The starting design was an antibody Fv that sat against a strand surface and an adjoining loop of PA4608, a cyclic diguanosine monophosphate-binding protein from Pseudomonas aeruginosa. All structures and outcomes described here, however plausible, were computed rather than measured.

Target sequence: MSDQHDERRRFHRIAFDADSEILQGERRWEVLLHDVSLHGILVGQPQDWNGDPQRPFEARLYLGLDVLIRMEISLAWARDGLLGFECQHIDLDSISHLRRLVELNLGDEELLERELALLVSAHDD

Starting design: VH: QVQLVQSGAEVKKPGASVKVSCKASGYTFTDFTINWMRQAPGQGLEWMGWIDAEDGSTTYADKFQGRVTFTLDTSISTAYMELSRLRSDDTAVYYCARQAREYRSGIIAYWGQGTLVTVSS VL: DVVMTQSPLSLPVTLGQPASISCRSSQSSLDSYEVPALHWYLQKPGQSPQLLIYLAHRRFSGVPDRFSGSGSGTDFTLKISRVEAEDVGVYYCMQGLGGLATFGQGTKLEIK

In silico complex, binder last:
């Protein structure tokens, strides 16, 4: 395997190992990250979950000490001990980090550009 | 692994200067900011400022402005702190520490072992 | 100028009992993204400070889960659920906002 393949696997593993939390007002829940994309986030339901599904949440993904991805999200579904959230808003610094993460995981540059355009358009509305 | 190794203890007379070195390893030196702190015997931690190894920019705490200078030698991944016109109350352990790349949050995670500087007549 | 105030400054604790340290900032610790730039350090006797908690509530790598942090923009708490002998030392809070760093006075934790 070339060093390029090892670097991609390392970045992929870092994203999947991200410490993650969901916030709503002053409430916070530590969650197990299962998946993240430009459309949303899939997490394990925390044991003390009491989030209000009618109000927005914020996700924070900590990729080591050096990278933080922040997303405004809404609860789309809850089942089988999992919570599925849709991304509603994301700041420019977080878009930059998320773009890199998605690019490494998807390997589809056209899909990535379309998804980023949708996120920016939603912010400007 | 991130490691910061500082130069050895120094004994100085009042009015002299001291230059403490901080050699970094285990990461890309030019991607991060180095902070400097000191701690007088029996006292708390005191921030002195930082130097960004990417562009050489500096910030000095007001107390030390005009007396302290931070410099770099990027060819050997080393940061330096020079304190001039030493006084007896500059006797302290001096620390370098690496800040996380997301500097907006000011996370100072990796510290050197410290350098004792003693100023006495 | 930011002032960080810790309480108590001296904390004798019986081994195995909980401990709690307060830190108050004279100005909000939230950055422009509402992320708290408030961190906790432990300096064990004869050692360099080591990061325990960053961003108010995140445990640094290798820190035992008996350590937890909480708080809001100006008021923060570090808790140790069960104090062990290795927890002896001086605890510092630090606000890292705005390209500046300000340490609290320190809280000396001792086993009584």
């Amino acid at each position: 395997m070339s060093d390029q393949h090892d670097e991609r696997r390392r970045f992929h593993r870092i994203a999947f190992d991200a410490d993650s939390e969901i916030l709503q007002g002053e409430r916070r829940w530590e969650v197990l990250l299962h998946d993240v994309s430009l459309h949303g986030i899939l997490v394990g339901q925390p044991q003390d979950w009491n989030g209000d599904p009618q109000r927005p949440f914020e996700a924070r993904l900590y990729l080591g000490l050096d990278v933080l991805i922040r997303m405004e999200i809404s609860l789309a579904w809850a089942r089988d001990g999992l919570l599925g959230f849709e991304c509603q808003h994301i700041d420019l610094d977080s878009i930059s980090h998320l773009r890199r993460l998605v690019e490494l995981n998807l390997g589809d540059e056209e899909l990535l550009e379309r998804e980023l355009a949708l996120l920016v358009s939603a912010h400007d509305d | 692994q991130v490691q910061l190794v500082q130069s050895g203890a120094e004994v100085k007379k009042p009015g002299a200067s001291v230059k403490v070195s901080c050699k970094a390893s285990g990461y890309t030196f030019t991607d991060f900011t180095i902070n400097w702190m000191r701690q007088a015997p029996g006292q708390g931690l005191e921030w002195m400022g930082w130097i960004d190894a990417e562009d050489g920019s500096t910030t000095y705490a007001d107390k030390f402005q005009g007396r302290v200078t931070f410099t770099l030698d990027t060819s050997i991944s080393t940061a330096y702190m020079e304190l001039s016109r030493l006084r007896s109350d500059d006797t302290a352990v001096y620390y370098c520490a690496r800040q996380a790349r997301e500097y907006r949050s000011g996370i100072i995670a990796y510290w050197g072992q410290g350098t004792l500087v003693t100023v006495s007549s | 100028d930011v002032v960080m105030t810790q309480s108590p400054l001296s904390l004798p604790v019986t081994l195995g009992q909980p401990a709690s340290i307060s830190c108050r900032s004279s100005q909000s610790s939230l950055d422009s993204y509402e992320v708290p730039a408030l961190h906790w350090y432990l300096q064990k006797p004869g050692q360099s400070p080591q990061l325990l908690i960053y961003l108010a509530h995140r445990r640094f790598s290798g820190v035992p889960d008996r350590f937890s942090g909480s708080g809001s923009g100006t008021d923060f708490t570090l808790k140790i659920s069960r104090v062990e002998a290795e927890d002896v030392g001086v605890y510092y809070c630090m606000q890292g906002l705005g390209g500046l760093a300000t340490f609290g006075q320190g809280t000396k934790l001792e086993i009584k």

Residues are numbered sequentially along each chain, without an antibody numbering scheme. The target's loop residue Leu65 was surrounded by heavy-chain Ala100 and Ile107 and light-chain Tyr54 and Phe60. Light-chain Arg58 formed salt bridges with target Asp19, Glu21 and Glu30 and lay against Tyr62, while CDR-L1 reached target Arg60, Leu68 and Arg70. Heavy-chain Arg101 made a backbone hydrogen bond to target Asp66, and heavy-chain Arg104 paired with target Asp93. This design was the first reference, meaning the best design so far, on which a trial was built and against which it was judged.

Trial 1 combined heavy-chain A100K + light-chain H57Y and was predicted to be deleterious. In CDR-H3, Ala100 had touched target Leu65, whereas the long, charged lysine met target Ala122. In CDR-L2, Tyr57 kept the histidine's contact with target Arg28 and added hydrogen bonds to Glu21 and Arg60. However, the Fv shifted, and heavy-chain Arg101 and Arg104 lost their partners. Those losses may have outweighed the new bonds, although neither substitution could be blamed alone.

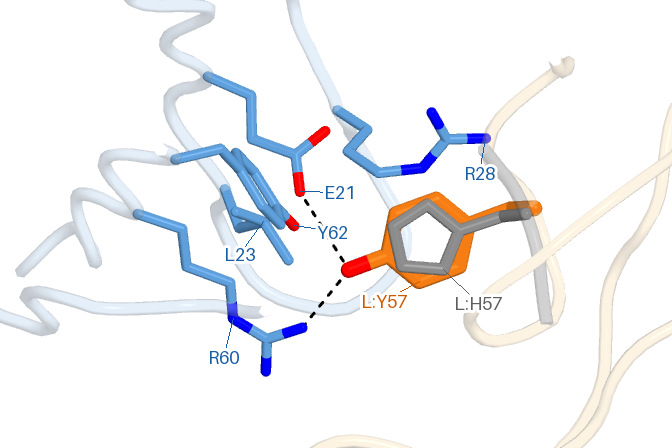
Light-chain H57Y is shown near target Glu21, Arg28 and Arg60, with the old binder laid onto the new pose, the old side chain gray, the new one orange and target residues blue. Here and below, any dashes link polar atoms that lie close in one sampled model; the discussion ignores those that don't recur across predictions.

Trial 2, heavy-chain F32K, was predicted to be neutral. The CDR-H1 phenylalanine had only grazed target Asp66, and lysine formed a salt bridge with it. Meanwhile, heavy-chain Arg101 lost its hold on that aspartate, and heavy-chain Ala100 moved from target Leu65 to Asp66. The new charge pair apparently just replaced other interactions, and the substitution was not kept.

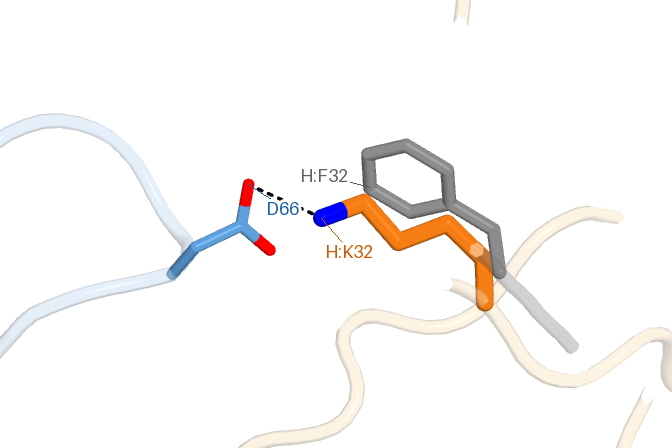
Heavy-chain F32K is shown beside target Asp66.

Trial 3 tested heavy-chain F32T, which was expected to reduce affinity. The variant could not be placed reliably on the target. The phenylalanine's marginal contact with target Asp66 hardly explained this, though a short, branched threonine might have supported the neighbouring binder loops less well.

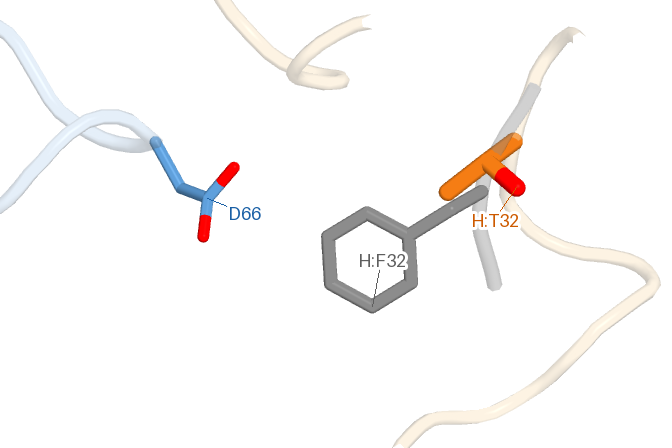
Heavy-chain F32T is shown with target Asp66.

Trial 4 paired heavy-chain S57E + light-chain V35S and was about level with the reference by the score. Heavy-chain position 57, in CDR-H2, had no lasting target contact in either form. In CDR-L1, serine exchanged the valine's packing against target Leu68 for a hydrogen bond to Arg28. The pose shifted, giving light-chain Glu34 a salt bridge to target Arg60 but breaking the one between heavy-chain Arg104 and target Asp93. Gains and losses seemed to cancel, and the starting design remained the reference.

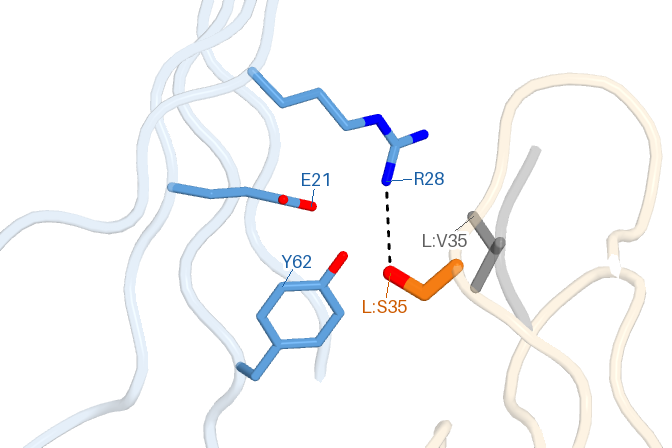
Light-chain V35S is shown near target Glu21, Arg28 and Tyr62, with the old binder superimposed on the new pose.

Trial 5 paired light-chain Y33E + V35S, and the modelled interface improved. Tyr33 had rested against target Arg70 and made a backbone hydrogen bond to it. Glutamate instead formed a salt bridge with that arginine and backbone hydrogen bonds to target Arg28 and Arg60. Light-chain Ser35 also bonded to Arg60, replacing the valine's contact with target Leu68. As the Fv shifted, heavy-chain Tyr103 settled against target Tyr62 and Leu68, while heavy-chain Arg104 lost its salt bridge. A more polar CDR-L1 plausibly suited this arginine-rich surface, and both substitutions passed into the new reference.

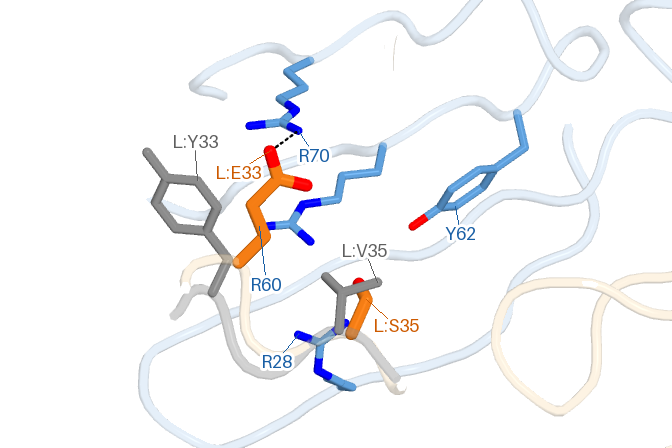
Light-chain Y33E + V35S is shown among target Arg28, Arg60, Tyr62 and Arg70, with the old binder laid onto the new pose.

Trial 6 made heavy-chain S57E alone, and the predicted effect was negligible. Neither serine nor glutamate engaged the target consistently, so the added charge presumably had nothing to act on. Some contacts elsewhere rearranged, but the reference stood.

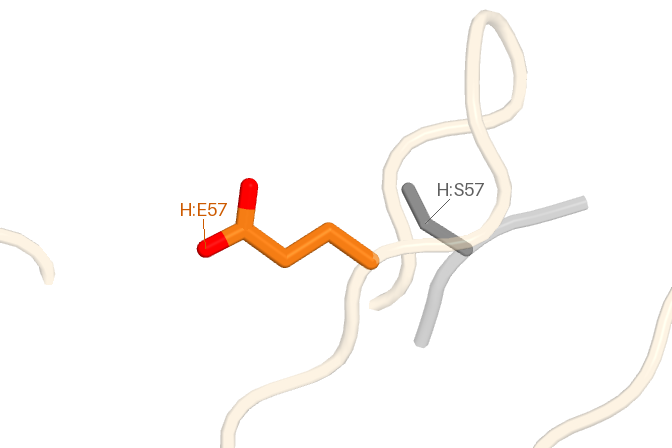
Heavy-chain S57E is shown with no target residue near enough to draw.

Trial 7, heavy-chain E102I + Y103W, was inferior by the score. In CDR-H3, Glu102 had touched target Asp66 and hydrogen-bonded to His97, despite lying near the like charge of Asp93. Isoleucine gave up that bond and packed against target Tyr62, Leu65, Asp66 and Leu68. Heavy-chain Trp103 kept the tyrosine's contact with Tyr62 but not with Leu68, and CDR-L1 lost backbone bonds to target Arg28 and Arg60. The extra hydrophobic bulk may have disturbed how the two chains sat, and the pair was discarded.

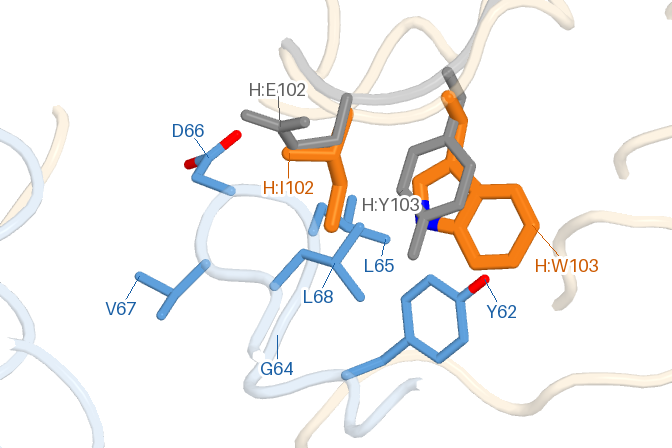
Heavy-chain E102I + Y103W is shown along target Tyr62 and Gly64 to Leu68, with the old binder overlaid on the new pose.

Trial 8 introduced heavy-chain A100F, and the predicted effect was strongly negative. Alanine had fitted against target Leu65, but with phenylalanine no dependable binding mode emerged. A likely reading was that the site had too little room for a ring, which also agreed with the result for the variant carrying lysine there.

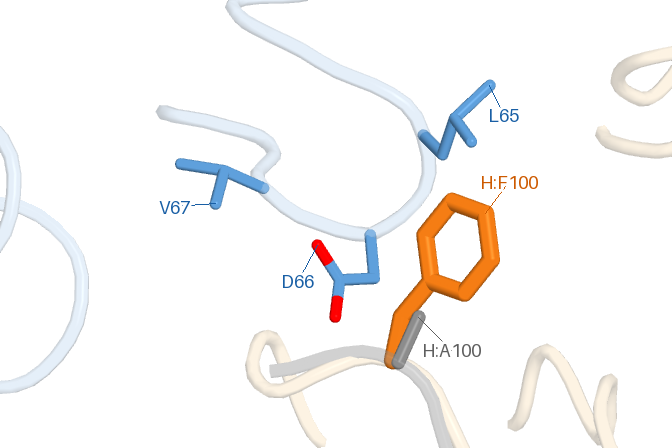
Heavy-chain A100F is shown near target Leu65, Asp66 and Val67, with the old binder laid onto the new pose.

Trial 9 combined heavy-chain R101Y + light-chain R58N and was expected to reduce affinity greatly. Heavy-chain Arg101 had made a backbone bond to target Asp66, while light-chain Arg58 had bridged target Asp19, Glu21 and Glu30. The variant's position on the target was uncertain. A short, neutral asparagine could not supply those salt bridges, making their loss a reasonable suspect, but the tyrosine's share remained unknown.

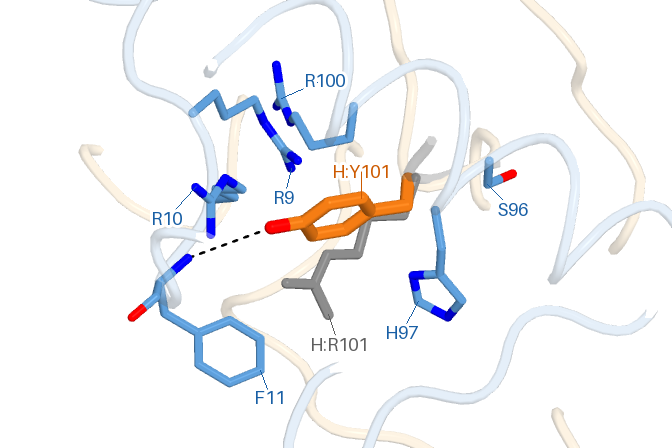
Heavy-chain R101Y is shown near target Arg9, Phe11, His97 and Arg100, with the old binder superimposed on the new pose.

Trial 10, heavy-chain F32H + light-chain L55M, was predicted to be neutral. Heavy-chain Phe32 lay against target Asp66 in the reference, and histidine only brushed it. Conversely, methionine in CDR-L2 packed against target Tyr62, which leucine had scarcely reached. One contact loosened as another tightened, perhaps in compensation, and neither substitution was retained.

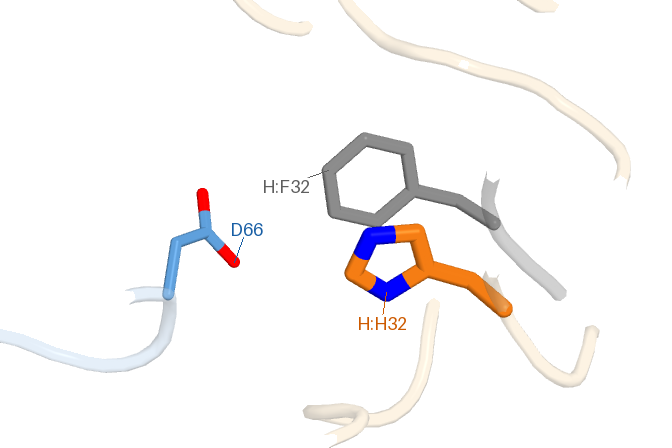
Heavy-chain F32H is shown next to target Asp66.

Trial 11 tested heavy-chain R101M + Y103W, and the modelled interface deteriorated. The arginine had bonded through the backbone to target Asp66, and the tyrosine had lain against target Tyr62 and Leu68. The new pose was too uncertain for contacts to be assigned. Both variants containing heavy-chain Trp103 had fared worse, suggesting that the larger ring fitted poorly, but each carried a second substitution.

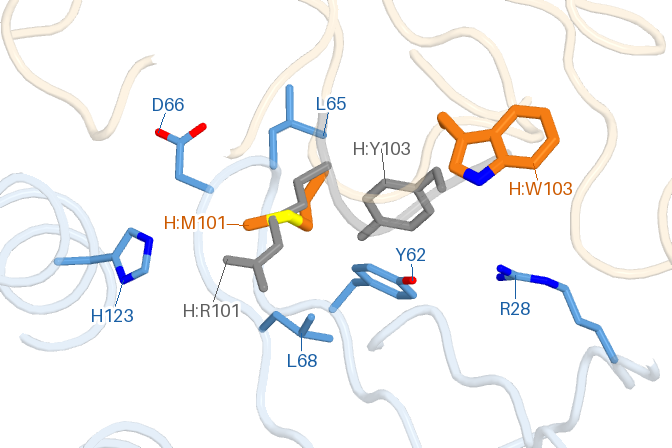
Heavy-chain R101M + Y103W is shown near target Tyr62, Leu65, Asp66 and Leu68, with the old binder overlaid on the new pose.

Trial 12, light-chain E34G, was expected to enhance affinity. Glutamate and glycine made the same backbone hydrogen bond to target Arg28, so the contacts did not explain the gain. Glycine can adopt backbone angles that strain other residues and may have eased the fit of CDR-L1. Removing an unpaired charge could also have helped. This variant became the reference.

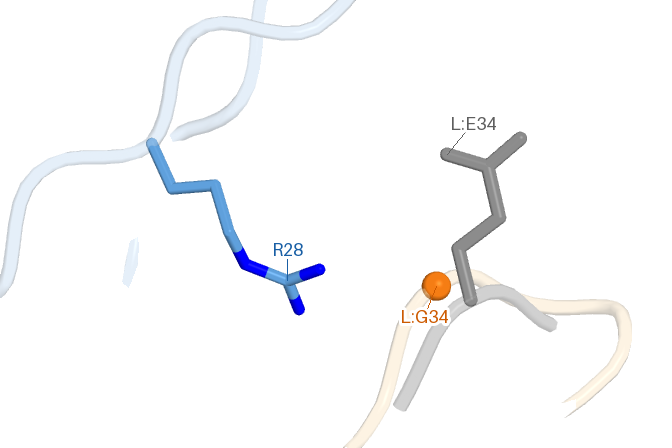
Light-chain E34G is shown beside target Arg28.

Trial 13 made light-chain Y54F, with essentially no predicted effect. Both rings at this framework position packed against target Leu65, suggesting that the hydroxyl mattered little beside a nonpolar partner. Heavy-chain Phe32 lost contact with target Asp66 at no evident cost, and the tyrosine stayed.

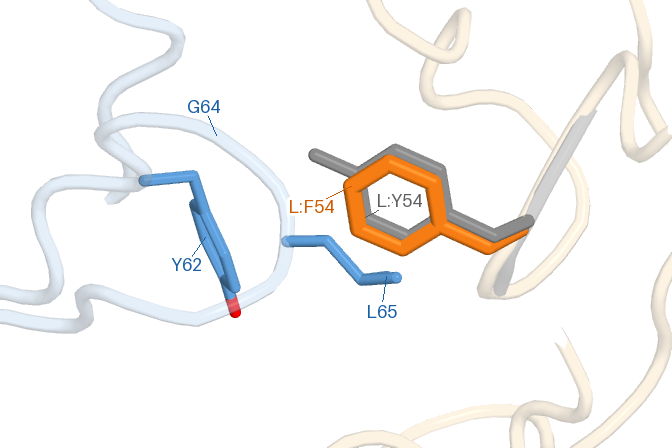
Light-chain Y54F is shown with target Tyr62, Gly64 and Leu65.

Trial 14 combined heavy-chain Y103L + light-chain R58K and was predicted to be severely deleterious. In the reference, heavy-chain Tyr103 touched target Tyr62, Leu65 and Leu68 and hydrogen-bonded to the backbone of Gly64, while light-chain Arg58 held the target's acidic cluster. The variant found no convincing placement. Leucine lacks both the ring and the hydroxyl, and lysine keeps the charge without the broad guanidinium group that can engage several carboxylates. Either loss, or both, could have been responsible.

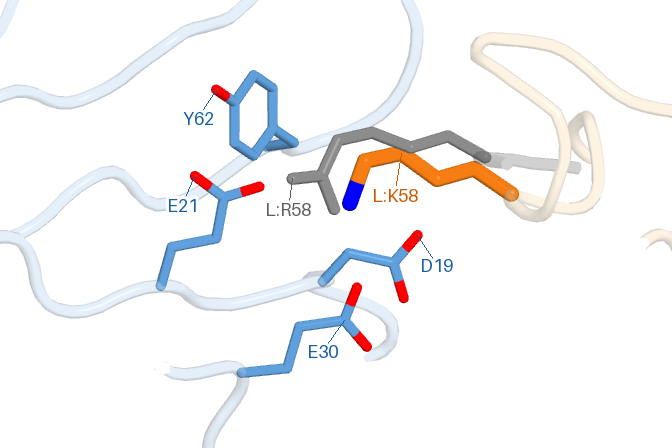
Light-chain R58K is shown among target Asp19, Glu21, Glu30 and Tyr62.

Trial 15, light-chain E33W, was comparable to the reference by the score. Tryptophan kept the backbone bond to target Arg60 and replaced the salt bridge to Arg70 with packing against Arg70 and Leu68. An arginine offers a flat surface as well as a charge, so either kind of partner apparently served here. Glutamate was retained.

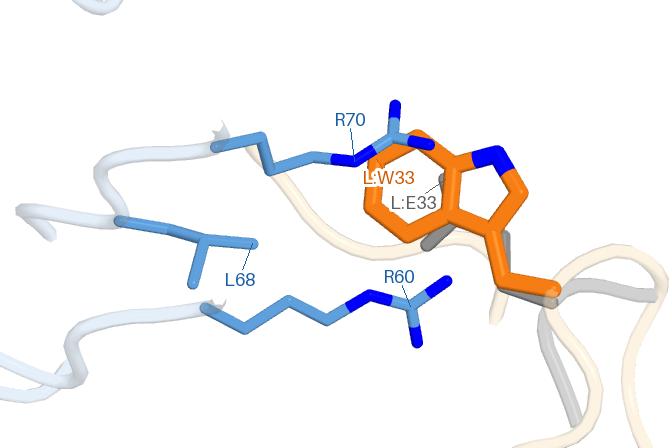
Light-chain E33W is shown with target Arg60, Leu68 and Arg70.

Trial 16 introduced light-chain A101P and was predicted to be neutral. This CDR-L3 position made no persistent target contact before or after, although light-chain Leu55 gained packing against target Tyr62. The loop seemed to tolerate the more rigid proline without profiting from it, and the reference was unchanged.

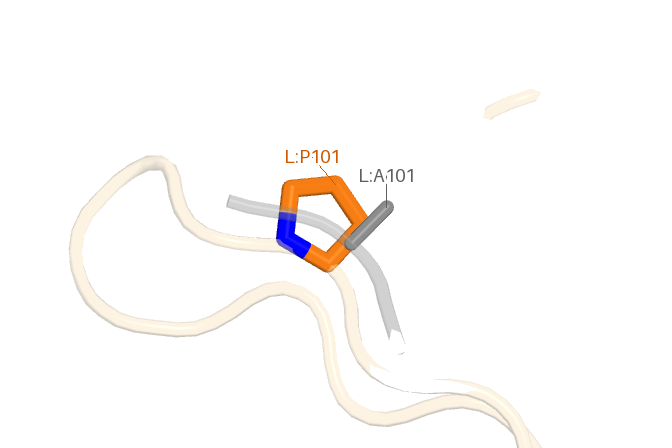
Light-chain A101P is shown without target residues, none being close enough to draw.

Trial 17, light-chain F60V, was predicted to be beneficial. Valine in CDR-L2 still touched target Leu65, as phenylalanine had. Heavy-chain Ala100 and Ile107 lost their contacts with that leucine, light-chain Glu33 gained packing against target Arg60, and heavy-chain Arg104 approached the like charge of target Arg70. These changes offered no clear explanation, though the smaller side chain may have let the Fv settle more comfortably. The substitution was kept.

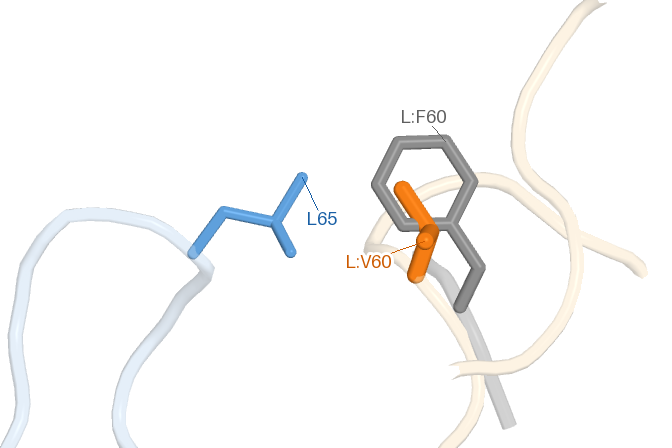
Light-chain F60V is shown against target Leu65.

The best design overall thus carried light-chain Y33E + E34G + V35S + F60V, with the heavy chain unaltered. It was far superior to the start by the score, and its interface was predicted with moderate confidence.

Final design: VH: QVQLVQSGAEVKKPGASVKVSCKASGYTFTDFTINWMRQAPGQGLEWMGWIDAEDGSTTYADKFQGRVTFTLDTSISTAYMELSRLRSDDTAVYYCARQAREYRSGIIAYWGQGTLVTVSS VL: DVVMTQSPLSLPVTLGQPASISCRSSQSSLDSEGSPALHWYLQKPGQSPQLLIYLAHRRVSGVPDRFSGSGSGTDFTLKISRVEAEDVGVYYCMQGLGGLATFGQGTKLEIK

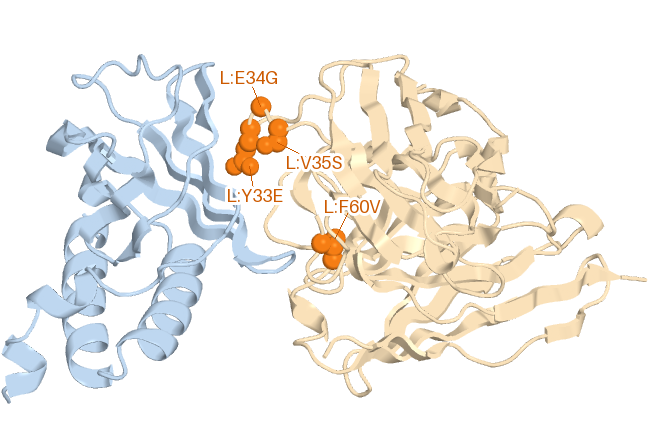
The whole final complex is shown with the target pale blue, the binder pale orange and the side chains that differ from the start as orange spheres.

Taken together, the predictions favored arginine at light-chain position 58, facing target Asp19, Glu21 and Glu30, and tyrosine at heavy-chain position 103, against target Tyr62, Leu65 and Leu68. Nearby, heavy-chain Arg98 and Arg101 ended in salt bridges with target Asp66 and Asp93, respectively, and heavy-chain Glu102 bonded to target His97. Around target Leu65, the preferred light-chain residues were an aromatic at position 54 and the compact valine at 60. Opposite target Arg28, Arg60 and Arg70, the predictions favored a CDR-L1 able to hydrogen-bond through its backbone, with glutamate or tryptophan at 33, glycine at 34 and serine at 35.

The predictions disfavored bulk at heavy-chain position 100 and threonine at heavy-chain position 32. They also argued against replacing light-chain Arg58 or heavy-chain Arg101, Glu102 and Tyr103, although that evidence came entirely from paired substitutions. Substitutions away from the contact surface, at heavy-chain position 57 and light-chain position 101, brought no predicted benefit.